Designing a minibinder for a molybdenum cofactor carrier

A phenylalanine on a loop offers its aromatic ring at one side of the binding site on this molybdenum cofactor carrier from Gammaproteobacteria. The binder is a helical miniprotein of 87 residues. All structures and binding changes here are computed predictions, not laboratory measurements.

Target: MTLKILSGGQTGVDRAALDAAMNCGMPHGGWCPKERRAEFNTIIPKKYFLQETDSSDYAERTKLNVHDADATLIFANKKILQKSKGTLLTIQEAEKQHKPYLLIDLSAMTDAEFIKEWISKNKISILNIAGPRESQHPGIYKIVYEFLKKMFFELLKENSHVTLRAKL

Starting binder: MSEKEEIKDGKYGPDLTPEQAEEFREGVKEFIKEEGIEPTEDEEKDKEVLARSIYGTSFEELSEKQKRFIRALAAIAIEVYKELKKQ

Predicted starting complex, target first:
């Protein structure tokens, strides 16, 4: 019933997705690099239930996260895609693996209804979330965290209402 | 003693390289312009958000070295906000 959130544990969008899932009481997971590496030589905290790949390269964990999810939601615009190799790789992997993905331009984002409909229509139960790291787009964590927290809360409420509307 | 560390490592101290500072500065400029979001000059809020994004914890839980790093990033963000307000 509950939507599970995956990410790579990187700063920025990855971290926002995991924090939003945890704040809403949703299961989370994903793959991260060997030794739990993230930018600025930081270490991903153990509270994030991520599995390490055998490689310190971010590419392997990206491939596995796309593989393990039903679909991938990507927060990016054209400029981000030009400078974020990790975000571009995510799109390339989704296409190679024939997995659905949805690209959301942050500057055009007004509400979550389109995303929620996409999740429902594609029967997504495991969602990979990707986008730039904090250094590439400072401020991205805050906007994505608040957006996802609201969307996840709405999804959880809607699922409760569907359950309560069982045939009378 | 502390002055030589500042001079040798530039404006933002020894924990942030000039290359990292420039990348972050340019990212802040692009974010403000592209998202159309009015910048905040609330240093305490900026530090908390950056601490959660980068280290996954609250600012108060960071080591002193980690706090210095977050303060340097927050200082860059505030400088960019002020520069863009002046035009």

That phenylalanine is the target's F40. Mutations are always in the binder, and each trial is compared with the incumbent, the best design so far.

Trial 1. What does F31Y/V49F/S53A do? On helix 1, F31 packs against target H137, P138, G139 and I143. On helix 2, V49 touches target K142, while S53 hydrogen-bonds with target G12, R15 and E134 and rests against Y141. Result: a large predicted loss, so the starting design stays. Y31 loses target H137, F49 adds Y141, and A53 keeps its packing without the hydrogen bonds. Those missing bonds are a plausible cause, though not an isolated one.

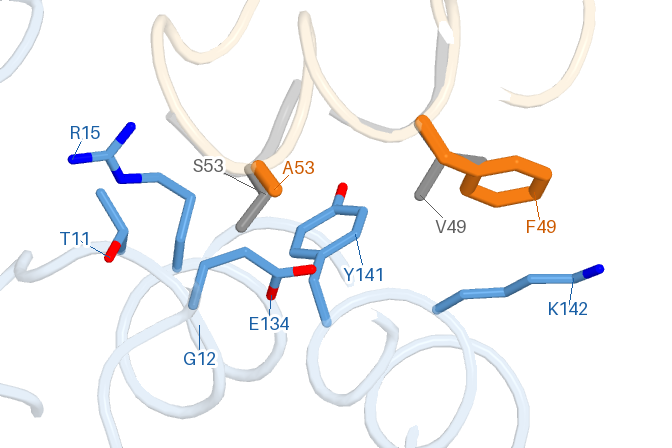
S53A and V49F near target G12, R15, E134, Y141 and K142, with old side chains gray, new ones orange and target residues blue. Each close-up shows one of several predicted models, with close polar atoms joined by dashes; some don't hold up in repeat predictions, and the text doesn't count them.

Trial 2. How does R52G/S53A fare? R52, on helix 2, lies against target Y141, and S53 is again the serine bonded to G12, R15 and E134. Result: the predicted loss is large, and no reliable pose emerges. Alanine lacks the serine's hydroxyl, while glycine removes packing and may loosen the helix.

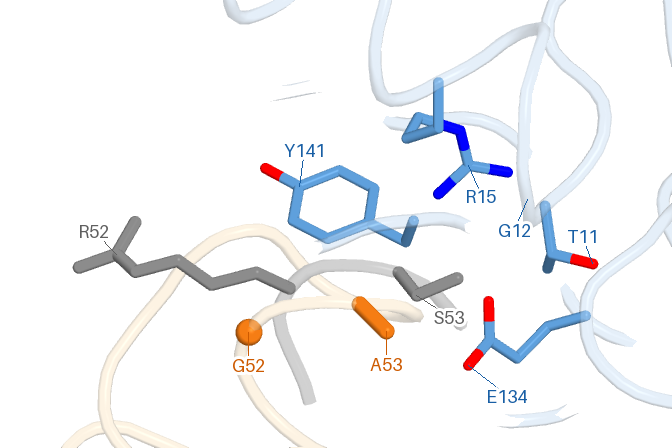
S53A and R52G with target G12, R15, E134 and Y141.

Trial 3. What follows from E35W/K45E/F69L? E35, on helix 1, hydrogen-bonds to target H137 and the S107 backbone. K45, on helix 2, sits near the like-charged target K142, and F69, on helix 3, packs against target F40. Result: a predicted gain, making this the incumbent. W35 covers target L106, S107, H137 and I143, E45 forms a salt bridge with K142, and binder L69 and L73 both meet F40. Turning repulsion into attraction probably helps, but the three mutations share the credit.

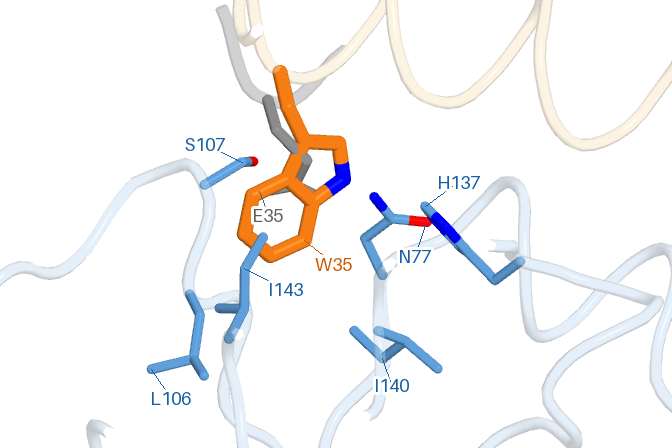
E35W among target L106, S107, H137 and I143.

Trial 4. What happens with E23F/E30F/Y55A? On helix 1, E23 and E30 form salt bridges with target R133 and K83 respectively. Y55, on helix 2, leans on target T42. Result: a predicted loss, and the incumbent holds. F23 reaches target S135 and Q136, and F30 meets K79, I80, K83 and H137, but A55 only grazes R15 and P45. The new packing seems not to repay the lost charge pairs and tyrosine ring.

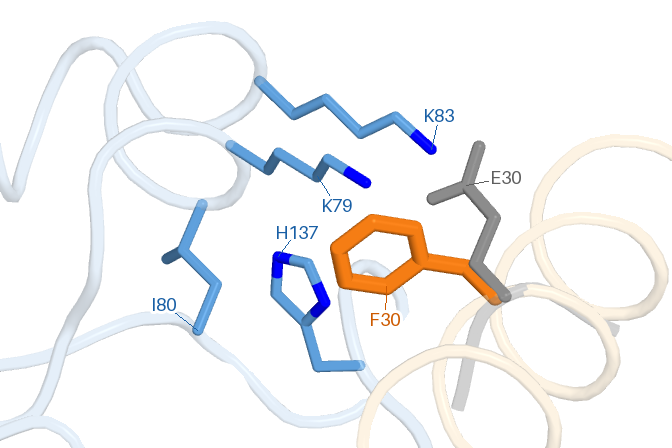
E30F beside target K79, I80, K83 and H137.

Trial 5. Where does W35T/L50Y lead? W35 spreads over target L106, S107, H137 and I143, while L50, on helix 2, now just brushes target E134. Result: this pair brings a predicted gain and becomes the incumbent. T35 makes little contact, whereas Y50 packs against target E134 and P138. Binder E30 trades its K83 salt bridge for packing on target K79. The tyrosine likely helps by filling space beside the proline, and the tryptophan appears dispensable.

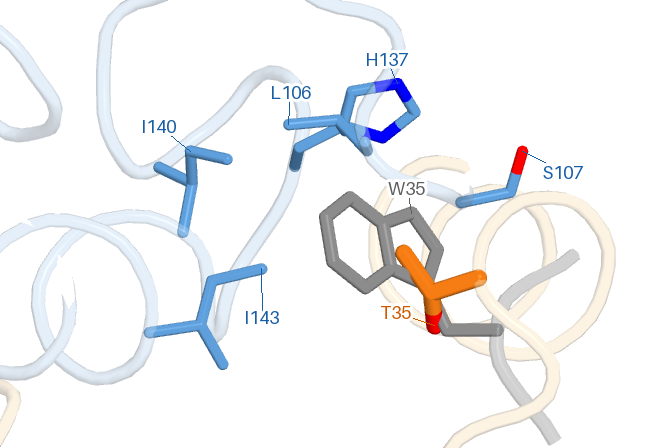
W35T near target L106, S107, H137 and I143.

Trial 6. What is the effect of V49D/Y55L? V49 rests against target K142, and Y55 against target T42. Result: the variant is dropped after a predicted loss. D49 gains a salt bridge to K142 and L55 still touches T42, so the contacts explain little. Perhaps aspartate suits the helix poorly, or leucine covers less surface than tyrosine.

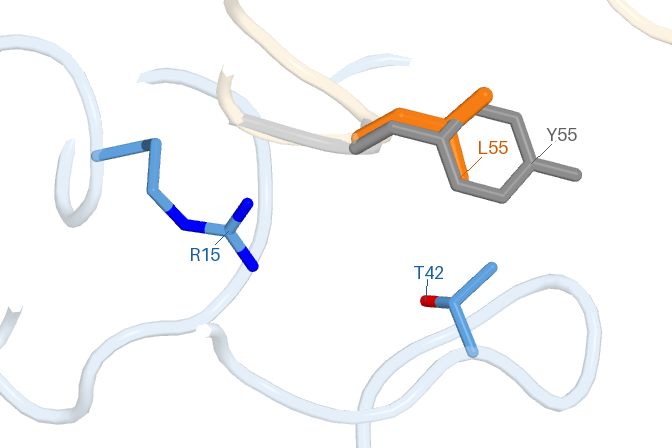
Y55L with target R15 and T42.

Trial 7. How does the binder respond to G27Y/Y50I/I54A? G27, on helix 1, lies loosely beside target K83 and S135 through P138. Y50 contacts target E134 and P138. I54, on helix 2, packs against target T11 and F40, with its backbone bonded to R15. Result: a large predicted loss leaves the incumbent in place. The binder adopts a different pose, with Y27 on target K157 and I50 on S160. Crowding at position 27 and reduced packing at 50 and 54 could each disfavor the original site.

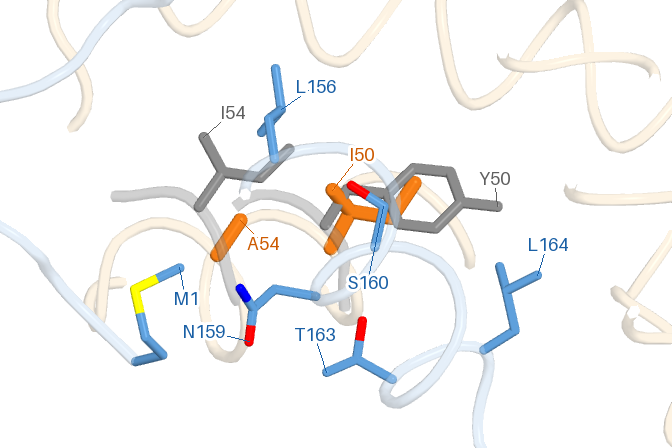
I54A and Y50I near target M1, L156, N159 and S160, with the old binder superimposed on the new pose.

Trial 8. What comes of E30L/R52L? E30 packs against target K79, and R52 against target Y141. Result: predicted binding is essentially unchanged, and the incumbent is retained. L30 touches target K79, K83 and H137, while L52 keeps Y141. Neither charge seems essential, although opposing effects could cancel.

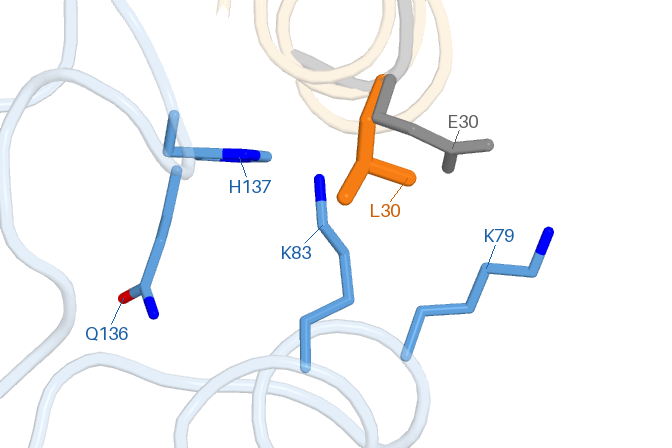
E30L beside target K79, K83 and H137.

Trial 9. What does F31Y/R52F/G56E change? F31 sits against target H137 through G139 and I143, and R52 against Y141. G56, in the loop after helix 2, bonds through its backbone to target K47. Result: a large predicted loss, with no trustworthy pose, rules the variant out. As in trial 1, the added hydroxyl at 31 may fit badly, though replacing a flexible loop glycine could also matter.

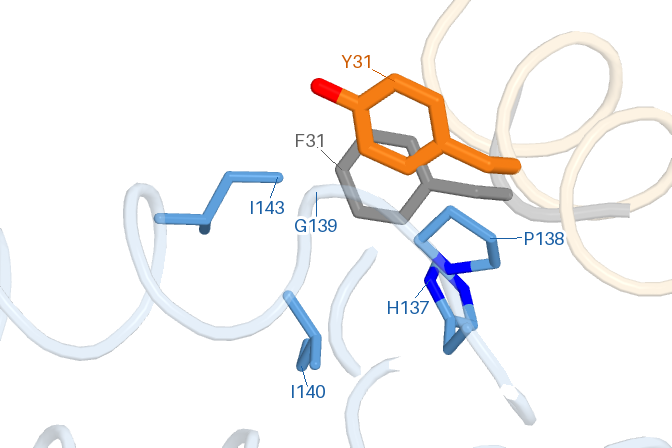
F31Y with target H137, P138, G139 and I143.

Trial 10. How does E34F/I37Y/L69Y compare? E34, on helix 1, skims target N77, K79 and S107. I37, in the following loop, grazes target I143, and L69 packs against F40. Result: the prediction is a large loss, so nothing carries forward. F34 meets target K79, Y37 meets K142 and I143, and Y69 stays on F40. However, binder E23 loses its bridge to target R133 and binder F24 leaves S135, suggesting that the added bulk shifts helix 1.

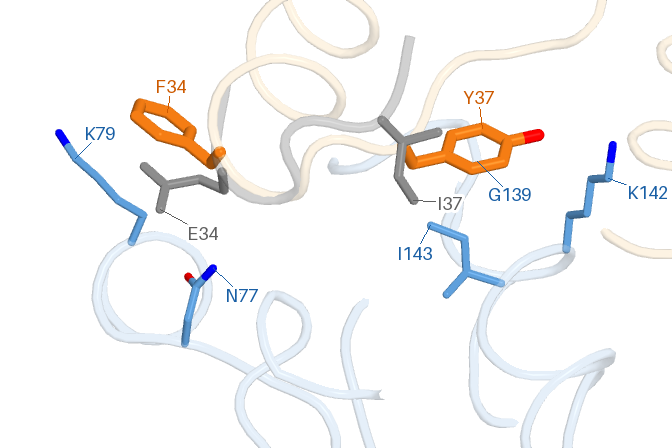
E34F and I37Y near target N77, K79, K142 and I143.

Trial 11. What about F24M/I54R? F24, on helix 1, covers target S135 and P138, while I54 nestles against target T11 and F40. Result: the incumbent survives, as this pair gives a large predicted loss and no dependable pose. Arginine would put a long, charged chain in a largely nonpolar spot near target R15, and methionine lacks a flat ring to lay on P138.

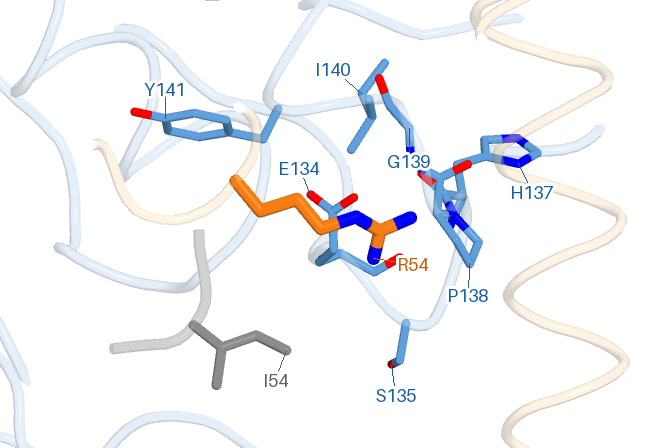
I54R near target E134 through Y141, with the variant overlaid on the earlier design's pose.

Trial 12. What happens under E34K/S53P? E34 lightly touches target N77, K79 and S107, and S53 bonds with target G12, R15 and E134. Result: a large predicted loss, without a credible pose, and the pair is discarded. Proline removes the hydroxyl and probably distorts helix 2, while the new lysine may repel target K79.

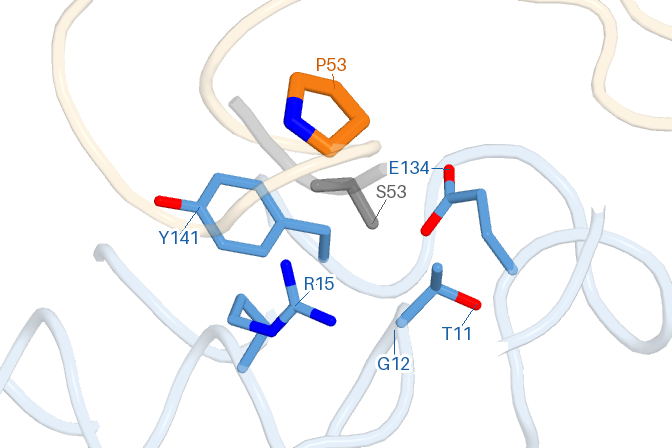
S53P among target G12, R15, E134 and Y141.

Trial 13. How does E45T/S53R turn out? E45 pairs with target K142, and S53 sits between target G12, R15, E134 and Y141. Result: neither mutation is kept, since the predicted loss is large and the pose uncertain. Threonine cannot form the salt bridge, and arginine is probably too long for the serine's niche, even with acidic E134 nearby.

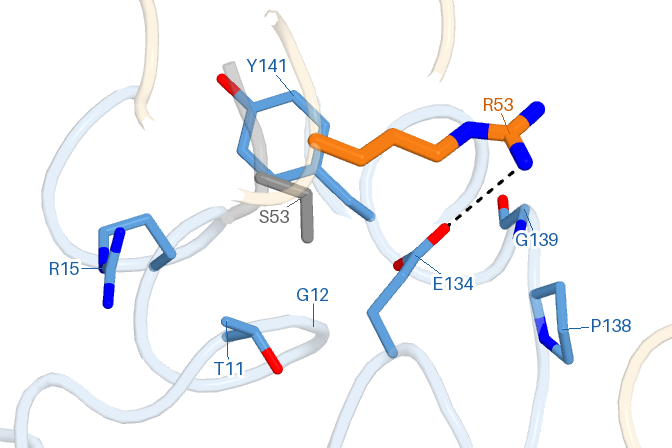
S53R with target G12, R15, E134 and Y141.

Trial 14. What does E23Y/Y50V/S53R bring? E23 bridges to target R133, Y50 packs against target E134 and P138, and S53 bonds with G12, R15 and E134. Result: a large predicted loss, with no convincing placement, so the incumbent stands. The arginine shared with trial 13 is suspect, but losing a charge pair and an aromatic ring could add to the damage.

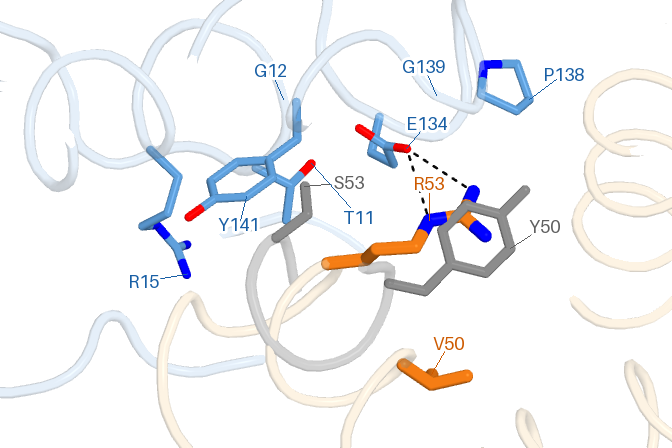
S53R and Y50V near target G12, R15, E134, P138 and Y141.

Trial 15. What follows E23D/T35D? E23 reaches target R133, while T35 makes only slight contact with target L106 and I143. Result: a predicted loss keeps both mutations out. D23 retains its charge but loses the bridge, presumably because it is shorter. D35 touches target S107 and hydrogen-bonds to H137, yet lies near acidic D105, which may offset those contacts.

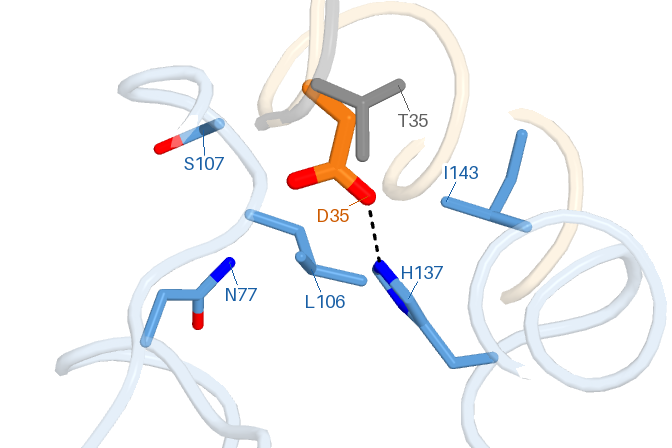
T35D beside target L106, S107, H137 and I143.

Trial 16. Where does F24W/T35V/S53W leave the design? F24 rests on target S135 and P138, T35 brushes L106 and I143, and S53 bonds with G12, R15 and E134. Result: the predicted loss is large, the pose is unresolved, and the incumbent remains. Valine is about the size of threonine, so the tryptophans are likelier causes, especially the one replacing the small serine.

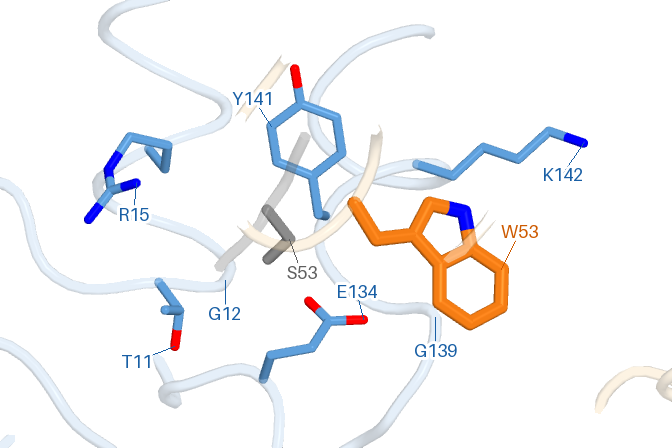
S53W among target G12, R15, E134 and Y141.

Trial 17. What is the outcome of F24Y/Y50L? Both old rings pack against target P138, with F24 also touching S135 and Y50 touching E134. Result: a predicted loss, and the incumbent is unchanged. Y24 preserves its contacts, but L50 leaves P138 and hardly reaches E134. Together with trial 5, this points to the value of tyrosine at 50, though the new hydroxyl at 24 may also cost something.

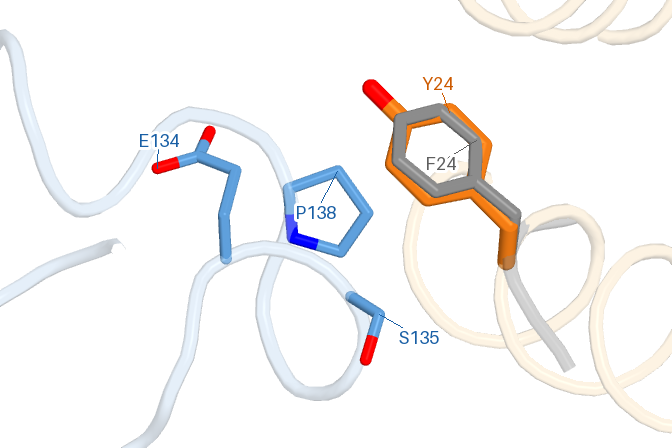
F24Y with target E134, S135 and P138.

The best design comes from trial 5 and carries E35T/K45E/L50Y/F69L relative to the start. It shows a large predicted gain over the starting binder, with a confidently modelled interface.

Final binder: MSEKEEIKDGKYGPDLTPEQAEEFREGVKEFIKETGIEPTEDEEEDKEVYARSIYGTSFEELSEKQKRLIRALAAIAIEVYKELKKQ

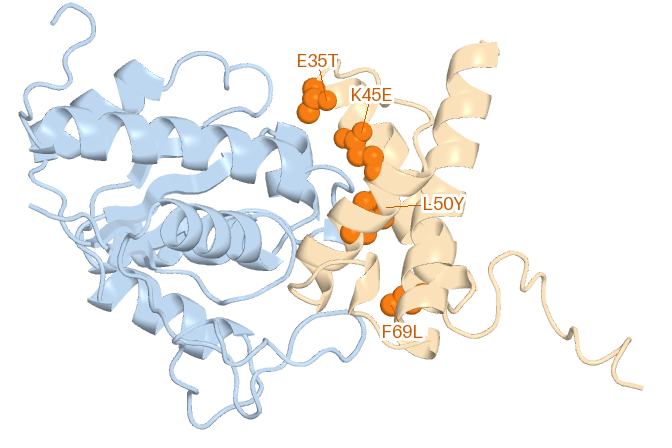
The final complex, with the target pale blue, the binder pale orange and side chains that differ from the start as orange spheres.

What does this target want? Mutations always came in groups, so preferences at single positions are inferences. The predictions favor a small hydrogen-bonding serine at binder position 53, facing target G12, R15 and E134, since every variant replacing it suffered a large predicted loss. They favor nonpolar cover for target P138 from binder F24, V28, F31 and Y50, and for target F40 from binder L16, I54, L69 and L73. Binder Y55 on target T42 also appears worth keeping.

For charge pairs, the predictions favor glutamates at binder 23 and 45, reaching target R133 and K142. Binder positions 30 and 52 accept leucine together, and 35 needs no large side chain. They disfavor bulk or proline at binder 53, alanine or arginine at 54, tyrosine at 31, and like charges near target K142 or D105. Extra aromatic contacts at the edge of the site bring no predicted benefit when the same variant gives up established ones.